# A nanobody against an archaeal nucleotidyltransferase domain

The starting design was a 124-residue nanobody (VHH) that laid its CDR3 loop along a strand and the neighbouring helical surface of its target, a nucleotidyltransferase domain-containing protein from a Thermoproteota archaeon. All structures and binding outcomes here were computed, not measured.

Target sequence: MEDIIKPLSSRKEVLFAFLFGSAARGEASSLSDVDIGVFLDPSLSEEDMLEVLMEIASQLKVGIKGDLVLLNKASPSLAFEVIRGRALVVRDERALKEFVHRTLKIYHDRRHYDLRWARRILSR

Starting nanobody: QVQLVESGGGSVQAGGSLRLSCAASGSISSFNQVAWFRQAPGKGREGVAVIGLGTTYTDAVKGRFTISQDNAKNTLYLQMNSLKPEDTAMYYCAAISPYRIDLDGFLPSSYDYWGQGTQVTVSS

Modelled complex:
């Protein structure tokens, strides 16, 4: 894990980063890929965010399998999966709290709608 | 919407050469990772070559195949030399969304855009 954490923590552009997916859950299976989400400084342009993402990927140890994902552009369902994982780096706790809050608000609203349609079907 | 179209497949005798092309409808330089995959009958898709963090080949093709990219022509190439019957497969061009990087480069599930494929048949 130090070989993953050091490239992330050394960059000021990385406000926080997560390990997620099966590796974060400690599952010993053929699906033990390492999925990493990074949240970059939102003042960066999209082009600069993608350049930083590529630089981080090049700094990671050869032979690591899995995805490196830009959390600034994550879908709500991906963001929810990520926050259920393990934080690797937290440089900006306020940014992390805002991300978590937005993700849980959207997920709660989606889950609420899913419950309502299920109740309609069951009440038939 | 990005579309990828392969061409250059065909039948060739063992020891022969083919050059595959993949034309992109959008700018291929806007993707951080582009790759060739192949699928033999009854088998899963497997990686062949990728351009991303650098240029990487699977062991089965290393030294025989060359991946290259011409951004001016918006085209990805696969030069295939010293072809063997084991190279017989449907060959696919693929690319990943710019917000995500596959650290291995050869996970088919990580690729978002796929061509329809071009058949390569190598007779003994």
């Amino acid at each position: 894990m130090e070989d993953i954490i050091k490239p992330l923590s050394s960059r000021k552009e990385v406000l926080f980063a997560f390990l997620f997916g099966s590796a974060a859950r400690g599952e010993a299976s053929s699906l033990s890929d390492v999925d990493i989400g990074v949240f970059l400084d939102p003042s960066l342009s999209e082009e600069d965010m993608l350049e930083v993402l590529m630089e981080i990927a090049s700094q990671l140890k050869v032979g690591i399998k899995g995805d490196l994902v830009l959390l600034n552009k994550a879908s709500p369902s991906l963001a929810f999966e990520v926050i259920r994982g393990r934080a690797l780096v937290v440089r900006d706790e306020r940014a992390l709290k805002e991300f978590v809050h937005r993700t849980l608000k959207i997920y709660h609203d989606r889950r609420h709608y899913d419950l309502r349609w299920a109740r309609r079907i069951l009440s038939r | 919407q990005v579309q990828l179209v392969e061409s250059g497949g065909g039948s060739v005798q063992a020891g022969g050469s083919l050059r595959l092309s993949c034309a992109a409808s959008g700018s291929i330089s806007s993707f951080n990772q582009v790759a060739w995959f192949r699928q033999a009958p009854g088998k899963g898709r497997e990686g062949v070559a990728v351009i991303g963090l650098g240029t990487t080949y699977t062991d089965a093709v290393k030294g025989r195949f060359t991946i290259s990219q011409d951004n001016a022509k918006n085209t990805l190439y696969l030069q295939m030399n010293s072809l063997k019957p084991e190279d017989t497969a449907m060959y696919y061009c693929a690319a990943i969304s710019p917000y995500r990087i596959d650290l291995d480069g050869f996970l088919p599930s990580s690729y978002d855009y796929w061509g329809q494929g071009t058949q390569v048949t190598v007779s003994s």

With each chain numbered sequentially, binder Y99, I101 and L103 made backbone hydrogen bonds to target L70, L68 and G66, respectively. Their side chains covered a largely nonpolar surface that included target L50, L53, M54, A57 and L60. Binder R100, D102 and S110 gathered around target D67, with R100 forming a salt bridge. From CDR1 and CDR2, binder N32 and L53 reached target M54.

Each candidate carried one binder mutation and was compared with the template, the best design up to that point.

## 1. Y99->F

By the model's reckoning, the Y99->F variant was a weaker binder than the template. The CDR3 tyrosine had hydrogen-bonded to target E46 and rested against L50, L70 and K73. Phenylalanine lacks only the hydroxyl, which suggested that a polar tip was useful, but the candidate could not be placed reliably enough to show why.

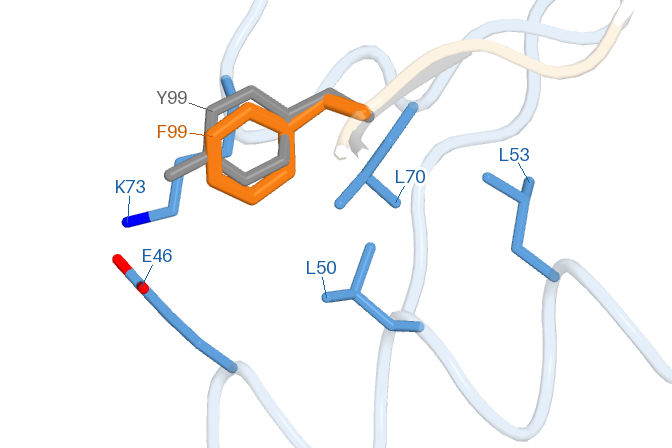
Y99->F near target E46, L50, L70 and K73, with the old side chain gray, the new one orange and target residues blue. Here and below, any dashes link polar atoms that lie close in one sampled model; some don't hold up in repeat predictions, and the text doesn't count them.

## 2. N32->G

The predicted affinity of variant N32->G was similar to the template's. Removing this CDR1 side chain ended its contact with target M54, so that contact probably contributed little. The template kept its asparagine.

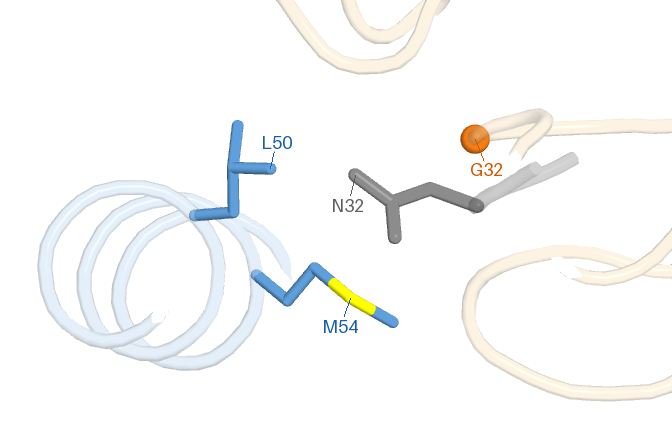
N32->G beside target L50 and M54.

## 3. L107->D

According to the structural model, L107->D increased binding. The CDR3 leucine had only grazed target D33 and G66, and the aspartate found no lasting partner, while binder L103 lost its contact with target L68. These contacts did not explain the gain, although a charged group may have suited a position so little buried by the target. This candidate became the template.

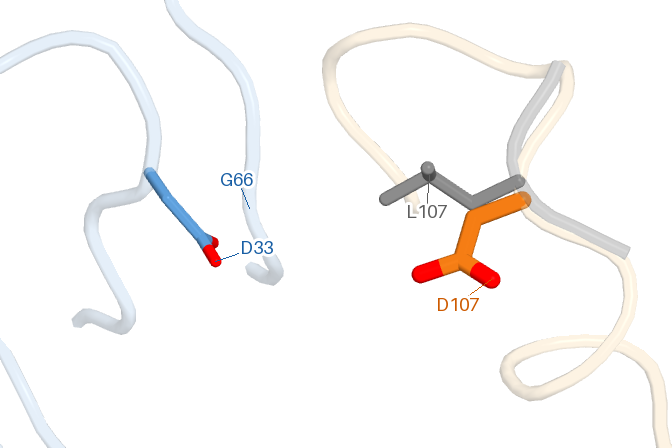
L107->D near target D33 and G66.

## 4. I101->N

On the computed evidence, I101->N was a large loss for binding. In the middle of CDR3, the isoleucine had nestled against target L53, M54, A57 and L68 while its backbone paired with L68. With asparagine, no dependable complex emerged. An amide was probably a poor match for a nonpolar patch that offered little to replace its hydrogen bonds with water.

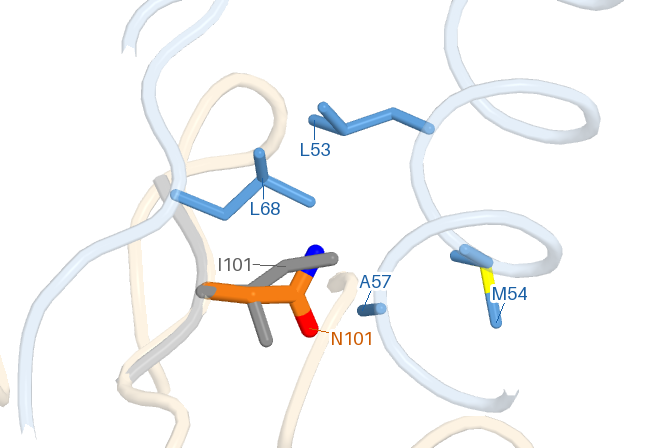
I101->N among target L53, M54, A57 and L68.

## 5. Y99->E

The model rated the Y99->E variant about as good a binder as the template. Glutamate preserved the backbone bond and packing with target L70 but gave up the contacts with E46, L50 and K73. The ring and its hydrogen bond thus appeared replaceable by another polar-tipped side chain, though the contacts did not reveal what compensated. Tyrosine stayed in the template.

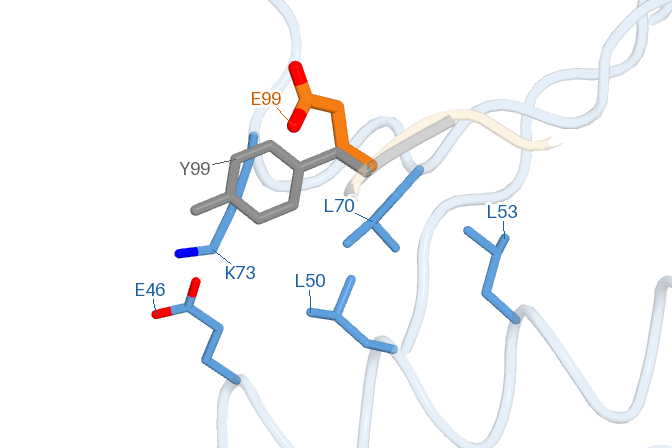
Y99->E with target E46, L50, L70 and K73.

## 6. P98->L

Variant P98->L had lower predicted affinity than the template. Both residues touched target L50, so the contacts left the decline unexplained. Proline restricts the backbone, and it may have helped to shape CDR3 just ahead of the segment paired with the target strand.

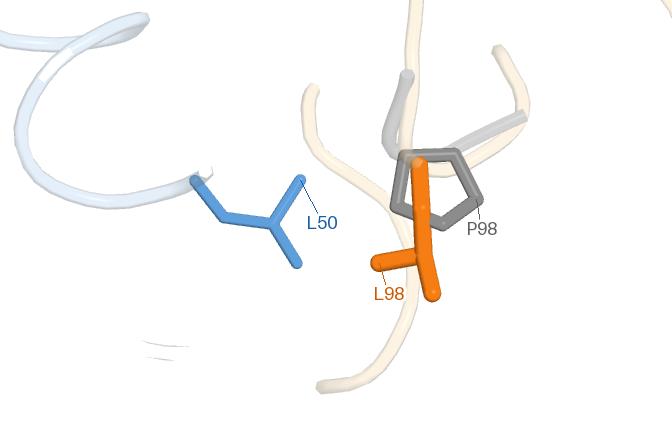
P98->L beside target L50.

## 7. D102->N

In the structural model, D102->N greatly increased binding. The CDR3 aspartate had held its negative charge close to that of target D67. Asparagine, similar in size but neutral and able to donate hydrogen bonds, bonded to both D67 and the backbone of target G66. A repulsion had apparently become an attraction. This candidate, carrying L107->D/D102->N, became the template.

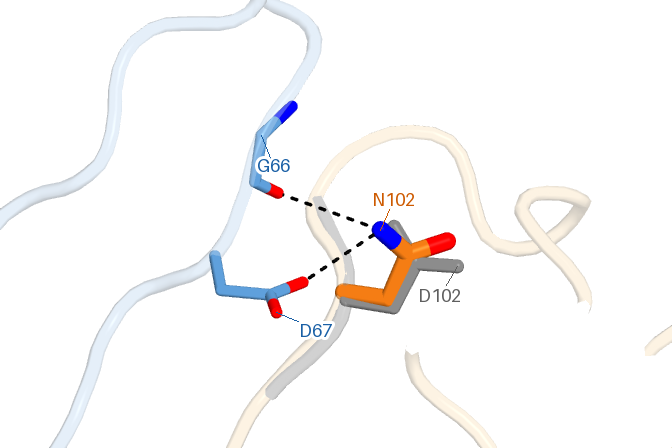
D102->N next to target G66 and D67.

## 8. S110->N

As predicted by the model, S110->N amounted to a heavy loss for binding. The serine, late in CDR3, had hydrogen-bonded to target D67, whereas asparagine scarcely reached that residue. Elsewhere, binder L103 gained contact with target K65, and binder D107 no longer lay near the like charge of target D33, as it had in this template. Neither shift offset the loss, which suggested that the short hydroxyl side chain had a geometry the larger amide could not reproduce.

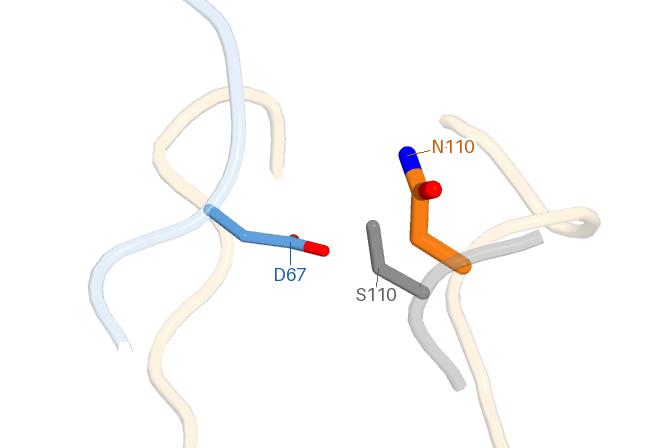
S110->N beside target D67.

## 9. L103->E

By the model's estimate, the L103->E variant was a far weaker binder than the template. This CDR3 leucine had sat among target A57, L60, I64 and G66, with a backbone bond to G66. The glutamate candidate had no trustworthy placement. The likely cause was the cost of stripping water from a carboxylate to fit it into hydrophobic surroundings.

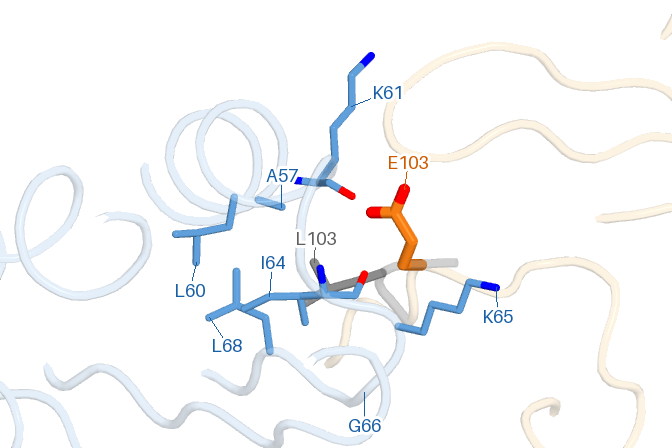
L103->E among target A57, L60, I64, G66 and L68.

## 10. I101->K

The computed affinity of variant I101->K fell far below the template's. Lysine retained the backbone bond to target L68 and contact with A57, but lost target L53 and M54. Backbone pairing alone thus seemed insufficient. Together with the asparagine result, this pointed to a need for nonpolar bulk against the helix.

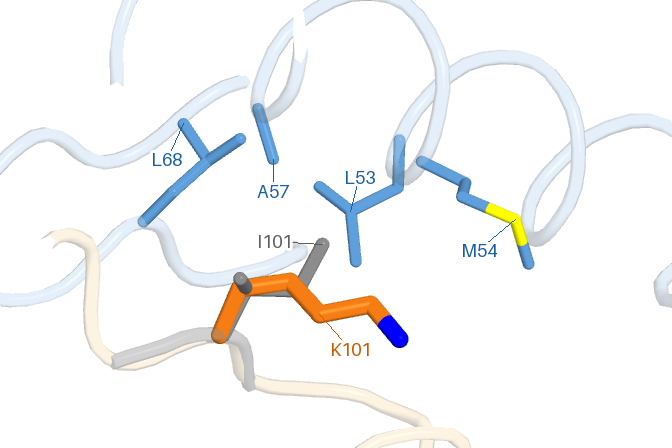
I101->K with target L53, M54, A57 and L68.

## 11. Y99->A

According to the modelled complex, Y99->A decreased binding. Only the backbone bond to target L70 survived, while the hydrogen bond to E46 and all the packing at this position disappeared. A methyl group presumably supplied neither the reach nor the polarity of tyrosine.

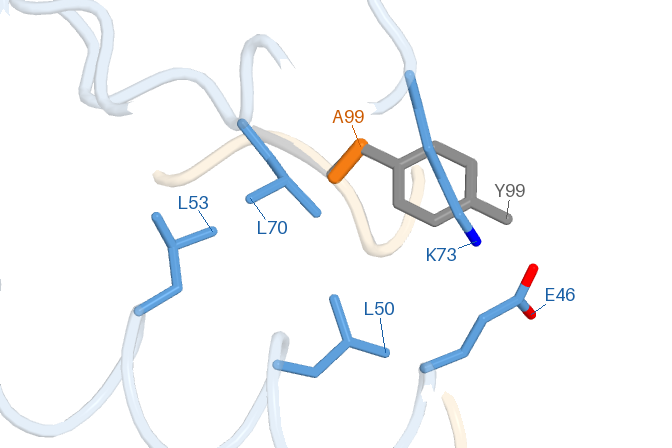
Y99->A near target E46, L50, L70 and K73.

## 12. Y99->V

Judged by the prediction, Y99->V was a loss for binding. Valine kept the backbone bond to target L70 and touched K73, but no longer engaged E46 or L50. A short, branched hydrocarbon appeared to be an inadequate substitute for the phenol.

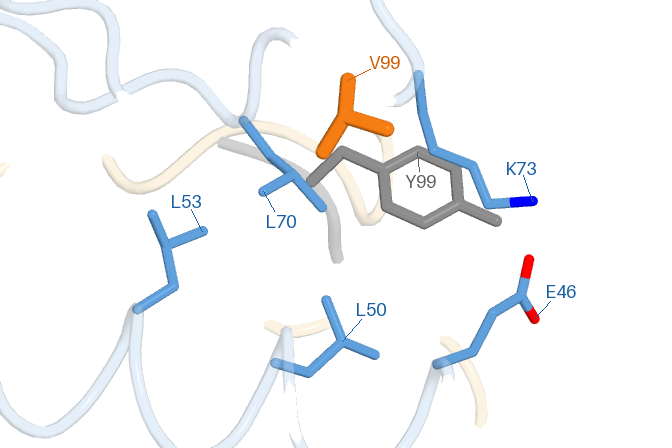
Y99->V near target E46, L50, L70 and K73.

## 13. P98->L

Tried again on the template containing N102, P98->L gave a weaker binder by the model's reckoning. Leucine still met target L50, but binder N32 lost contact with target M54. Since removing the N32 side chain had earlier mattered little, a change in loop shape or rigidity was the more plausible cause.

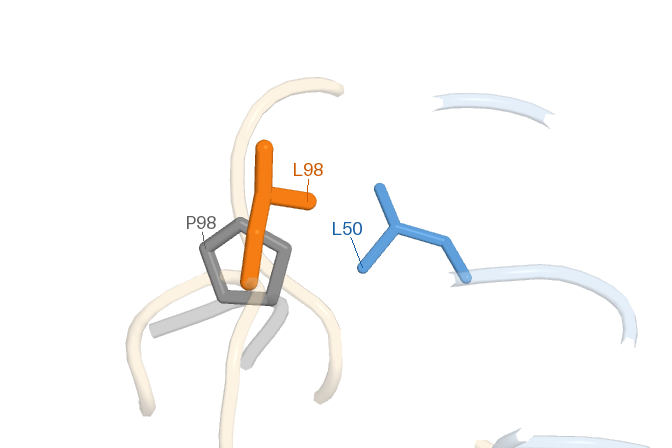
P98->L with target L50.

## 14. Y99->L

Variant Y99->L showed lower modelled affinity than the template. Like valine, leucine kept only the backbone bond to target L70 and contact with K73. Every nonpolar replacement had now fared worse, while glutamate had held level on an earlier template. Polarity at the tip may therefore have mattered more here than hydrophobic bulk.

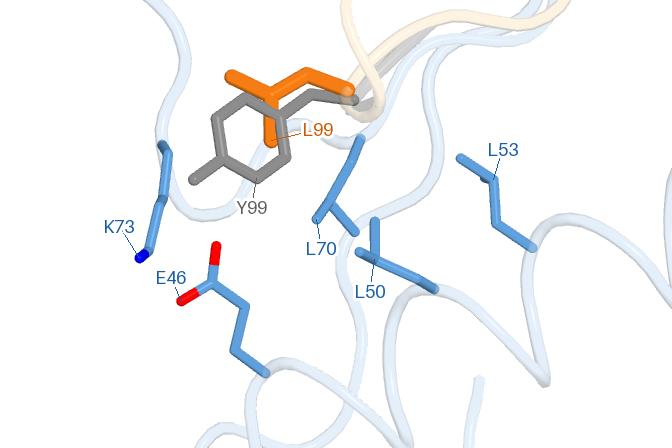
Y99->L alongside target E46, L50, L70 and K73.

## 15. L53->R

The structural model indicated that L53->R, in the binder's CDR2, decreased binding. Leucine had covered target M54 and A57, whereas arginine held only M54. The long, charged side chain probably fitted this small nonpolar stretch of helix less well, and the template was unchanged.

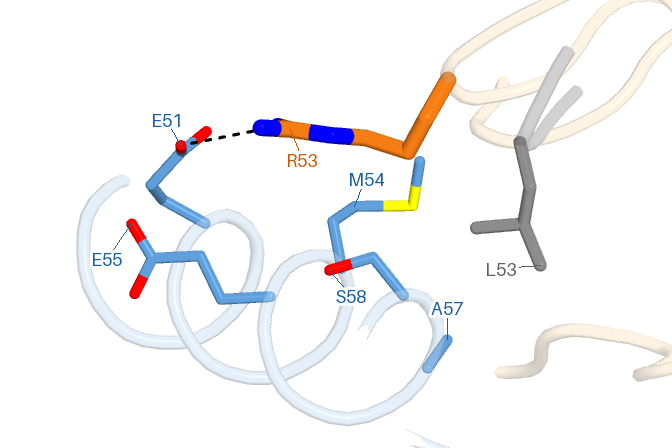
Binder L53->R facing target E51, M54, E55, A57 and S58.

## The final design and the target's preferences

The best design was candidate 7, L107->D/D102->N. It was predicted to bind far better than the starting nanobody, with moderate confidence in the modelled interface.

Final nanobody: QVQLVESGGGSVQAGGSLRLSCAASGSISSFNQVAWFRQAPGKGREGVAVIGLGTTYTDAVKGRFTISQDNAKNTLYLQMNSLKPEDTAMYYCAAISPYRINLDGFDPSSYDYWGQGTQVTVSS

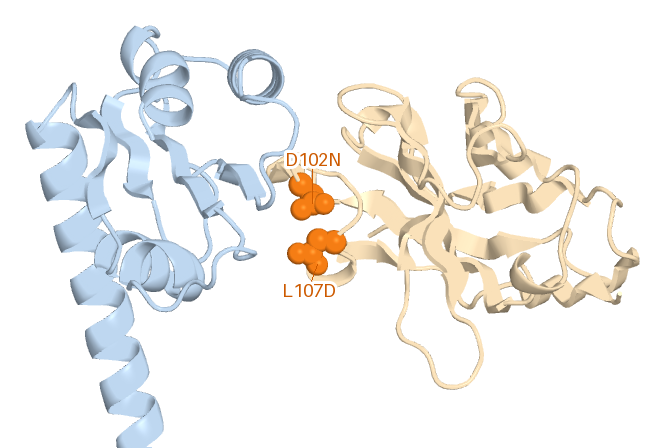
The final complex, with the target pale blue, the binder pale orange and the side chains from L107->D/D102->N as orange spheres.

The predictions favored a CDR3 whose backbone paired with target G66, L68 and L70, with the hydrophobic side chains of binder I101 and L103 covering the adjoining nonpolar surface. Polar or charged replacements at those two positions were very costly. The binder also fared better with leucine than arginine at 53, and with proline than leucine at 98. At 99, tyrosine or glutamate served, while the purely nonpolar side chains tried were best avoided.

Around target D67, the predictions favored neutral hydrogen-bond donors of a particular size: asparagine at binder 102 and serine at 110, avoiding an acid at the former and a bulkier amide at the latter. On the fringe, binder 107 did better as aspartate than leucine, despite lying near target D33 in the final complex, and binder 32 could do without a side chain.